Biochemist: The target is the bacterial sulfur carrier protein ThiS: MNLIVNGQPASFSFESGTVLDLLHAYSLEQKMVVVEIDGSIVPKPDWAATQLENGQRIELVHFVGGG

The starting binder is a nanobody: QWQLVESGGGLVQAGGSLRLSCTASGFTLGIAHAAWYRQTAGNEREWVAFIARTGGTDYAKSVKGRFTISRDNAKNTVYLQMNSLKPEDTAVYYCATARRDYDTGGWVSYWGQGTPVTVSS

Where do they meet?

Structural biologist: On the target's strands around Val34, Glu36 and Glu59 to His62, and on loops carrying Asn6, Met32, Ile41 and Phe63. All three binder CDR loops take part, along with framework residues. Numbering is sequential along each chain, without an antibody scheme. Every structure and binding outcome here is computed, not measured.

Biochemist: What's arginine in place of the binder's His33, in CDR1, likely to do to binding?

Structural biologist: Likely enhance it. Histidine only rests against target Val61. Arginine keeps that contact and adds a salt bridge to target Glu36, while binder Arg100 gains one to target Glu59. A long, positive side chain seems to suit this acidic patch. This candidate becomes the parent, the design that further replacements build on.

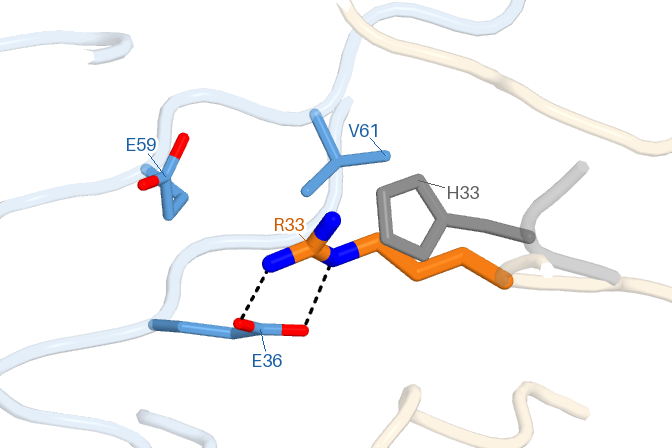
Arginine (orange) in place of His33 (gray), with target Glu36, Glu59 and Val61 in blue. Each close-up shows one of several predicted models, with close polar atoms joined by dashes; only those that persist from model to model count as bonds in the text.

Biochemist: What is the expected outcome of alanine in place of Arg100 and threonine in place of Ser109, both in CDR3?

Structural biologist: Probably diminished binding. Alanine loses arginine's contacts with target Asn6 and Glu59. Threonine keeps serine's hydrogen bonds to the target backbone at His62 and Val64, so the missing arginine is the likelier cause, though neither change is isolated.

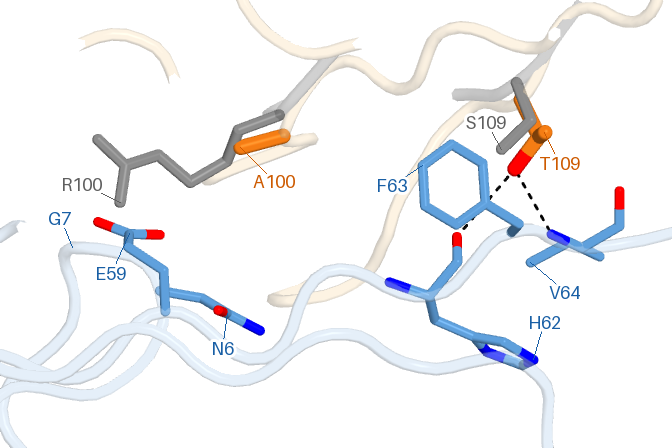
Alanine in place of Arg100 and threonine in place of Ser109, with target Asn6, Glu59, His62 and Val64.

Biochemist: Predict the consequence of glutamate in place of Arg100 for target engagement.

Structural biologist: Probably weaker engagement. No reliable pose emerges, but an acid cannot form arginine's salt bridge with target Glu59 and may be repelled there.

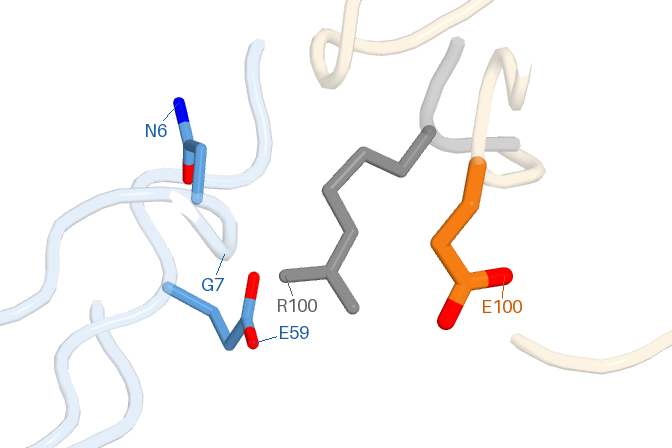
Glutamate in place of Arg100, with target Asn6, Gly7 and Glu59.

Biochemist: What are leucine in place of Phe50, asparagine in place of Thr57, leucine in place of Asp58 and arginine in place of Ala98 likely to do?

Structural biologist: Likely diminish binding greatly, with no dependable pose. In the parent's CDR2, Phe50 covers target Val34, Ile41 and Phe63, Asp58 meets target Ile41 and Pro43, and Thr57 is peripheral. Ala98, in CDR3, sits against target Phe63, where arginine may not fit, but any of the four could contribute.

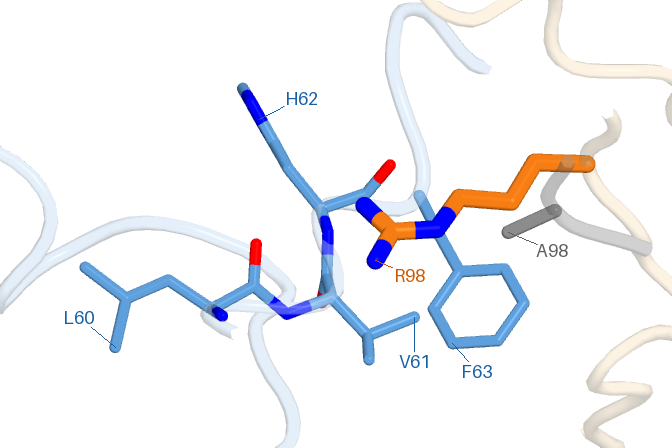
Arginine in place of Ala98, laid onto the parent's pose, with target Leu60 to Phe63.

Biochemist: What is the expected outcome of glutamine in place of Trp107, in CDR3?

Structural biologist: Probably diminished binding. Tryptophan spreads over target Asn6, Leu60, Val61 and His62, with hydrogen bonds to Asn6 and the Leu60 backbone. The candidate's placement is uncertain, but the smaller, polar glutamine presumably cannot cover that surface.

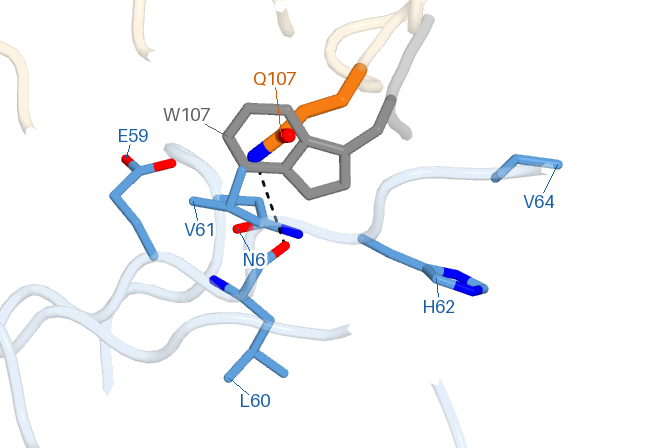
Glutamine in place of Trp107, with target Asn6, Leu60, Val61 and His62.

Biochemist: Predict engagement with tyrosine in place of Phe50 and lysine in place of Tyr102.

Structural biologist: Probably stronger. Tyr50 keeps the ring's hydrophobic contacts and adds a hydrogen bond to target Glu36, plausibly the source of the gain, although the replacements come together. In CDR3, position 102 bonds to target Gln8 through its backbone with either side chain. This is the new parent.

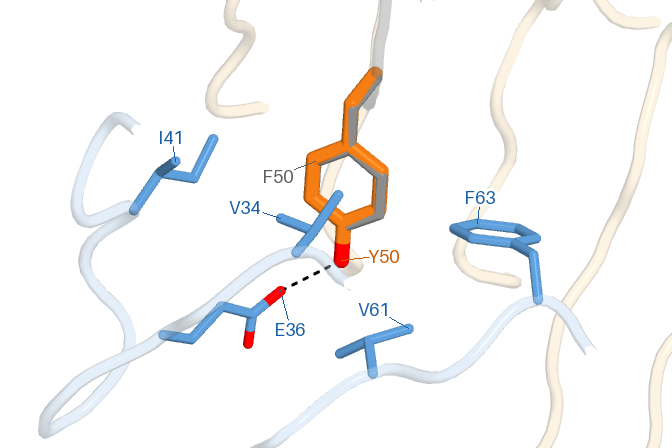
Tyrosine in place of Phe50, with target Val34, Glu36, Ile41 and Phe63.

Biochemist: What are histidine in place of Arg33, phenylalanine in place of Tyr50, tyrosine in place of Asp58 and lysine in place of Arg100 likely to do?

Structural biologist: Likely diminish binding sharply. There is no trustworthy pose to inspect, but the two reversions remove both of the parent's bonds to target Glu36. The changes beside target Ile41 and Glu59 may add to the cost.

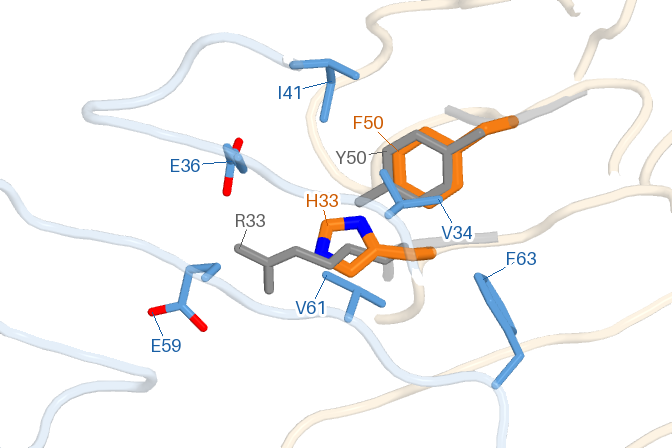
Histidine in place of Arg33 and phenylalanine in place of Tyr50, with target Glu36, Ile41 and Val61.

Biochemist: What do you expect from serine in place of Ala52, in CDR2, and tyrosine in place of Arg100?

Structural biologist: Probably diminished binding. Serine gives up packing against target Ile41. Tyrosine still meets target Asn6 but has no charge to offer Glu59, which pairs with binder Arg33 instead. Binder Lys102 also loses its bond to target Gln8. The substitute bridge apparently does not cover these losses.

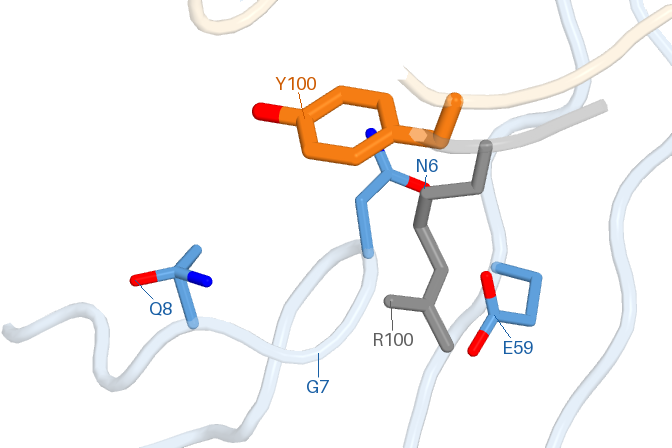
Tyrosine in place of Arg100, with target Asn6, Gln8 and Glu59.

Biochemist: Predict the consequence of threonine in place of Lys102 and leucine in place of Thr104.

Structural biologist: Probably weaker engagement. Position 102 loses its backbone bond to target Gln8, which position 104 only grazes either way. Binder Gly105 gains a bond to target Asn6, while binder Arg100 loses packing against target Glu59, suggesting that CDR3 settles differently.

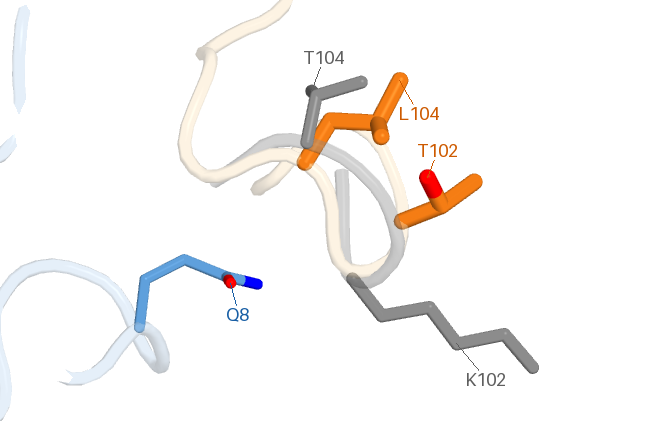
Threonine in place of Lys102 and leucine in place of Thr104, with target Gln8.

Biochemist: What's the likely effect of histidine in place of Arg33, phenylalanine in place of Tyr50, glutamate in place of Lys102 and aspartate in place of Ser109?

Structural biologist: Predicted binding is much weaker, without a settled pose. Both bonding partners of target Glu36 are removed, and acids arrive where the parent bonds to target Gln8 and the backbone of His62 and Val64. These effects cannot be separated.

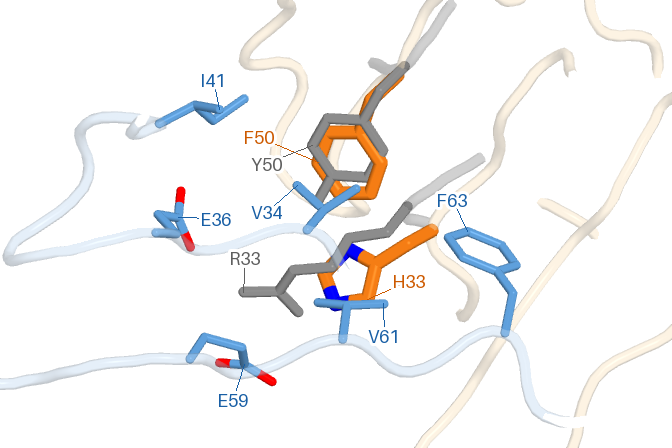
Phenylalanine in place of Tyr50 and histidine in place of Arg33, with target Val34, Glu36 and Val61.

Biochemist: And the expected outcome of just histidine in place of Arg33 and aspartate in place of Ser109?

Structural biologist: Probably greatly diminished binding, so this pair suffices for a large predicted loss. The pose is again unresolved. Besides removing arginine's bridge to target Glu36, the pair may bury a charge where serine lies against target Phe63 and Val64.

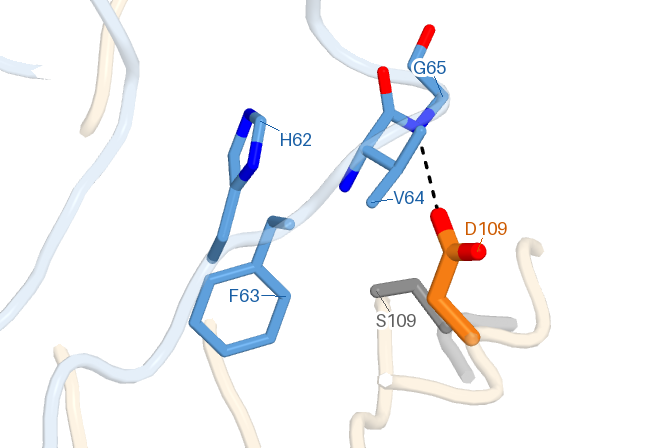
Aspartate in place of Ser109, with target His62 to Gly65.

Biochemist: Predict engagement with lysine in place of Arg100 and methionine in place of Gly105.

Structural biologist: Probably weaker. Lysine keeps the salt bridge to target Glu59 but loses the packing there. Methionine adds contact with target Gly7 and Gln8, while binder Lys102 loses its bond to the latter. Charge alone may not suffice at 100, or the loop may need glycine's flexibility.

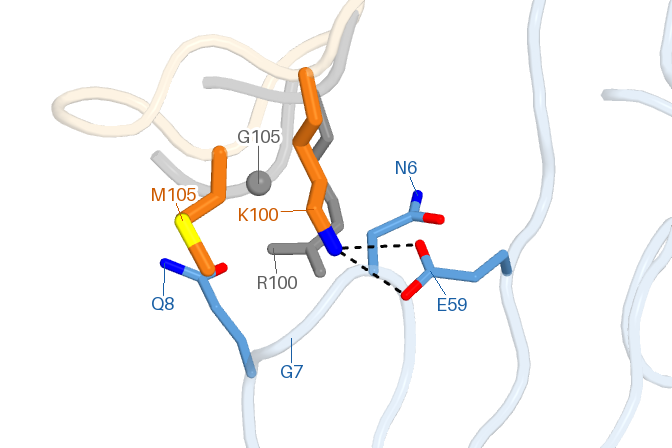
Lysine in place of Arg100 and methionine in place of Gly105, with target Gly7, Gln8 and Glu59.

Biochemist: What's leucine in place of Ala35, in CDR1, likely to do to binding?

Structural biologist: Likely diminish it. Leucine keeps alanine's contact with target Phe63 and reaches Met32, but binder Ser109 loses its bond to target His62 and its packing against Val64. The added bulk may nudge this target segment away from CDR3.

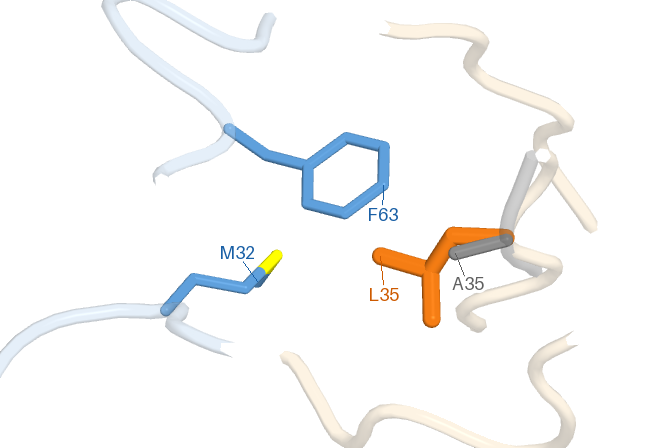
Leucine in place of Ala35, with target Met32 and Phe63.

Biochemist: What do you expect from phenylalanine in place of Tyr50, tyrosine in place of Asp58, threonine in place of Ala98 and glutamate in place of Lys102?

Structural biologist: Binding is expected to be much poorer. Tyr58 and Thr98 gain hydrogen bonds to the target backbone at Gly39 and His62. However, target Glu36 loses both its bonds, binder Arg33 takes over target Glu59 from binder Arg100, and position 102 leaves target Gln8. The new bonds seem a poor trade for that network.

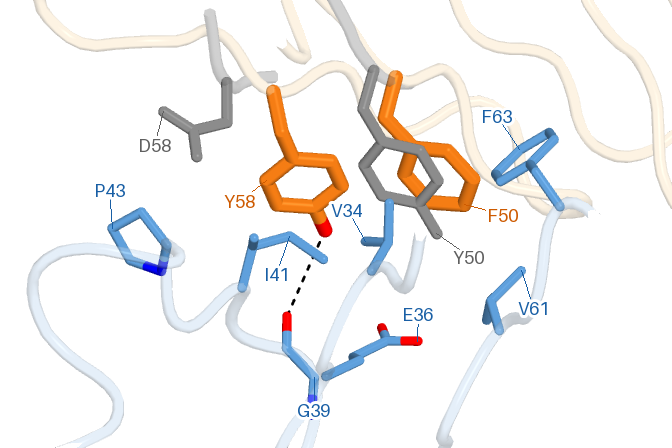
Phenylalanine in place of Tyr50 and tyrosine in place of Asp58, with target Glu36, Gly39 and Ile41.

Biochemist: Predict the consequence of leucine in place of Arg33 and tyrosine in place of Thr97.

Structural biologist: Probably far weaker engagement, with no convincing pose. Leucine cannot form the salt bridge to target Glu36. Thr97, in CDR3, only brushes target Phe63, though a large ring there might disturb the loop's base.

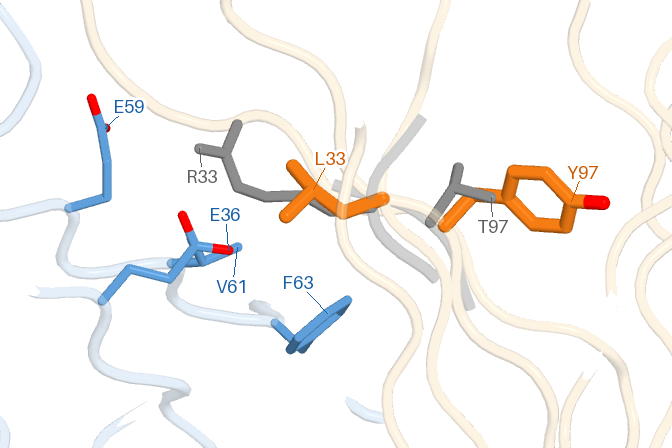
Leucine in place of Arg33 and tyrosine in place of Thr97, with target Glu36, Val61 and Phe63.

Biochemist: What are serine in place of Ala52, alanine in place of Gly56, glutamate in place of Asp58 and glutamate in place of Gly106 likely to do?

Structural biologist: Likely enhance binding. Ser52 loses packing against target Ile41, Ala56 only skims the target, Glu58 keeps aspartate's contacts with target Ile41 and Pro43, and position 106 still makes no lasting contact. Binder Tyr50 gains packing against target Glu36, but the contacts do not clearly explain the improvement. All four carry into the new parent.

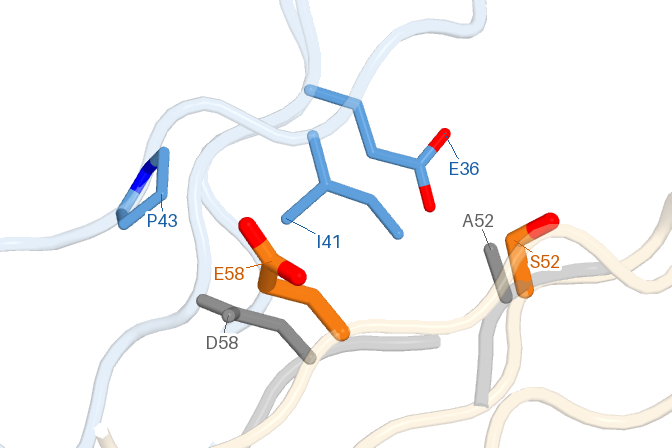
Serine in place of Ala52 and glutamate in place of Asp58, with target Glu36, Ile41 and Pro43.

Biochemist: What is the expected outcome of serine in place of Ala56 and proline in place of Arg100?

Structural biologist: Probably greatly diminished binding. Position 56 stays peripheral. Proline loses all of arginine's contacts with target Asn6 and Glu59, and binder Trp107 loses its bond to that asparagine. Proline, which also constrains the backbone, is the likelier cause.

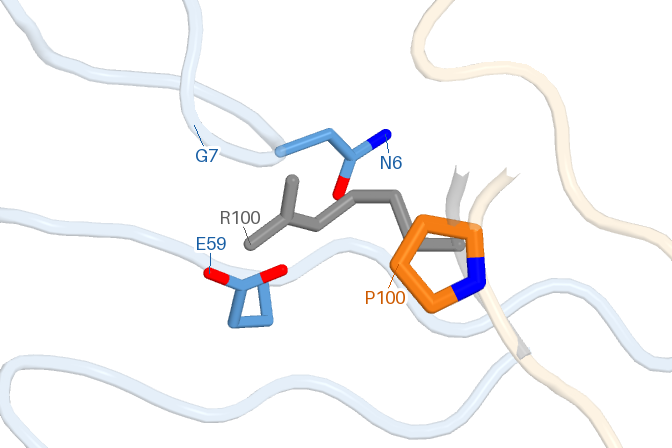
Proline in place of Arg100, with target Asn6, Gly7 and Glu59.

Biochemist: Predict engagement with isoleucine in place of Ala35.

Structural biologist: Probably far weaker. Isoleucine still touches target Phe63, but binder Tyr37 no longer does, and binder Ser109 loses the same contacts as it does with leucine at 35. This spot appears to have room only for a small side chain.

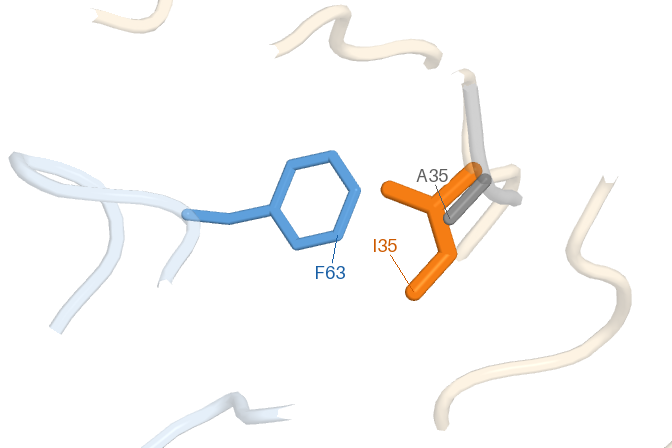
Isoleucine in place of Ala35, with target Phe63.

Biochemist: What are histidine in place of Arg33 and serine in place of Ala56 likely to do?

Structural biologist: Likely diminish binding greatly. Position 56 remains marginal. Histidine keeps contact with target Val61 but loses the Glu36 bridge. Binder Arg100 also loses its bridge to target Glu59, and binder Trp107 its contacts with target Asn6, suggesting that Arg33 helps organize the binder's CDR3.

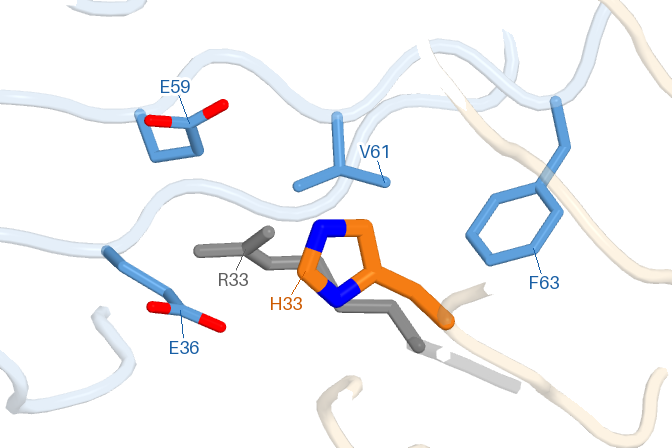
Histidine in place of Arg33, with target Glu36, Glu59 and Val61.

Biochemist: Which design is best overall?

Structural biologist: The current parent, carrying Arg33, Tyr50, Ser52, Ala56, Glu58, Lys102 and Glu106. It is predicted to bind far better than the start, with moderate confidence in its interface. Its sequence is: QWQLVESGGGLVQAGGSLRLSCTASGFTLGIARAAWYRQTAGNEREWVAYISRTGATEYAKSVKGRFTISRDNAKNTVYLQMNSLKPEDTAVYYCATARRDKDTGEWVSYWGQGTPVTVSS

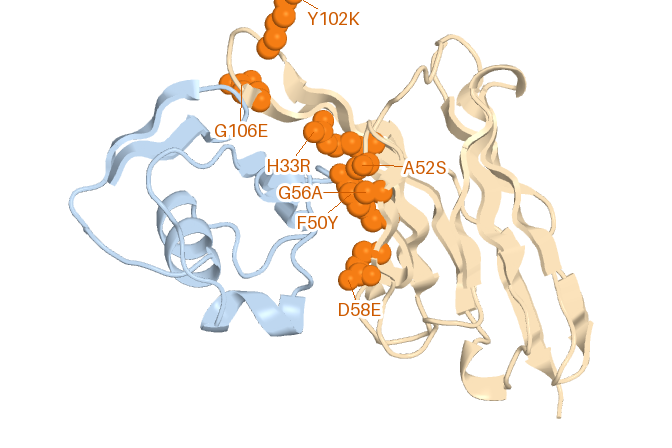
The final complex, with the target pale blue, the binder pale orange and side chains that differ from the start as orange spheres.

Biochemist: So what does this target want from a binder?

Structural biologist: The predictions favor partners for its two glutamates: arginine at binder position 33 and tyrosine at 50 for target Glu36, and arginine at 100 for target Glu59. They favor broad aromatic cover, with that tyrosine over target Val34 and Ile41, and binder Trp107 across target Leu60 to His62.

Around target Phe63, the favored binder keeps small alanines at 35, 96 and 98, the framework rings of Tyr37 and Trp111, and Ser109 bonding to the target backbone.

The predictions argue against bulk at binder position 35, an acid at 100, and giving up Arg33 or Trp107. Aspartate at 109 and proline at 100 also look risky, though they appear only in combinations. An added contact seems to be worth little if it displaces the ones already there.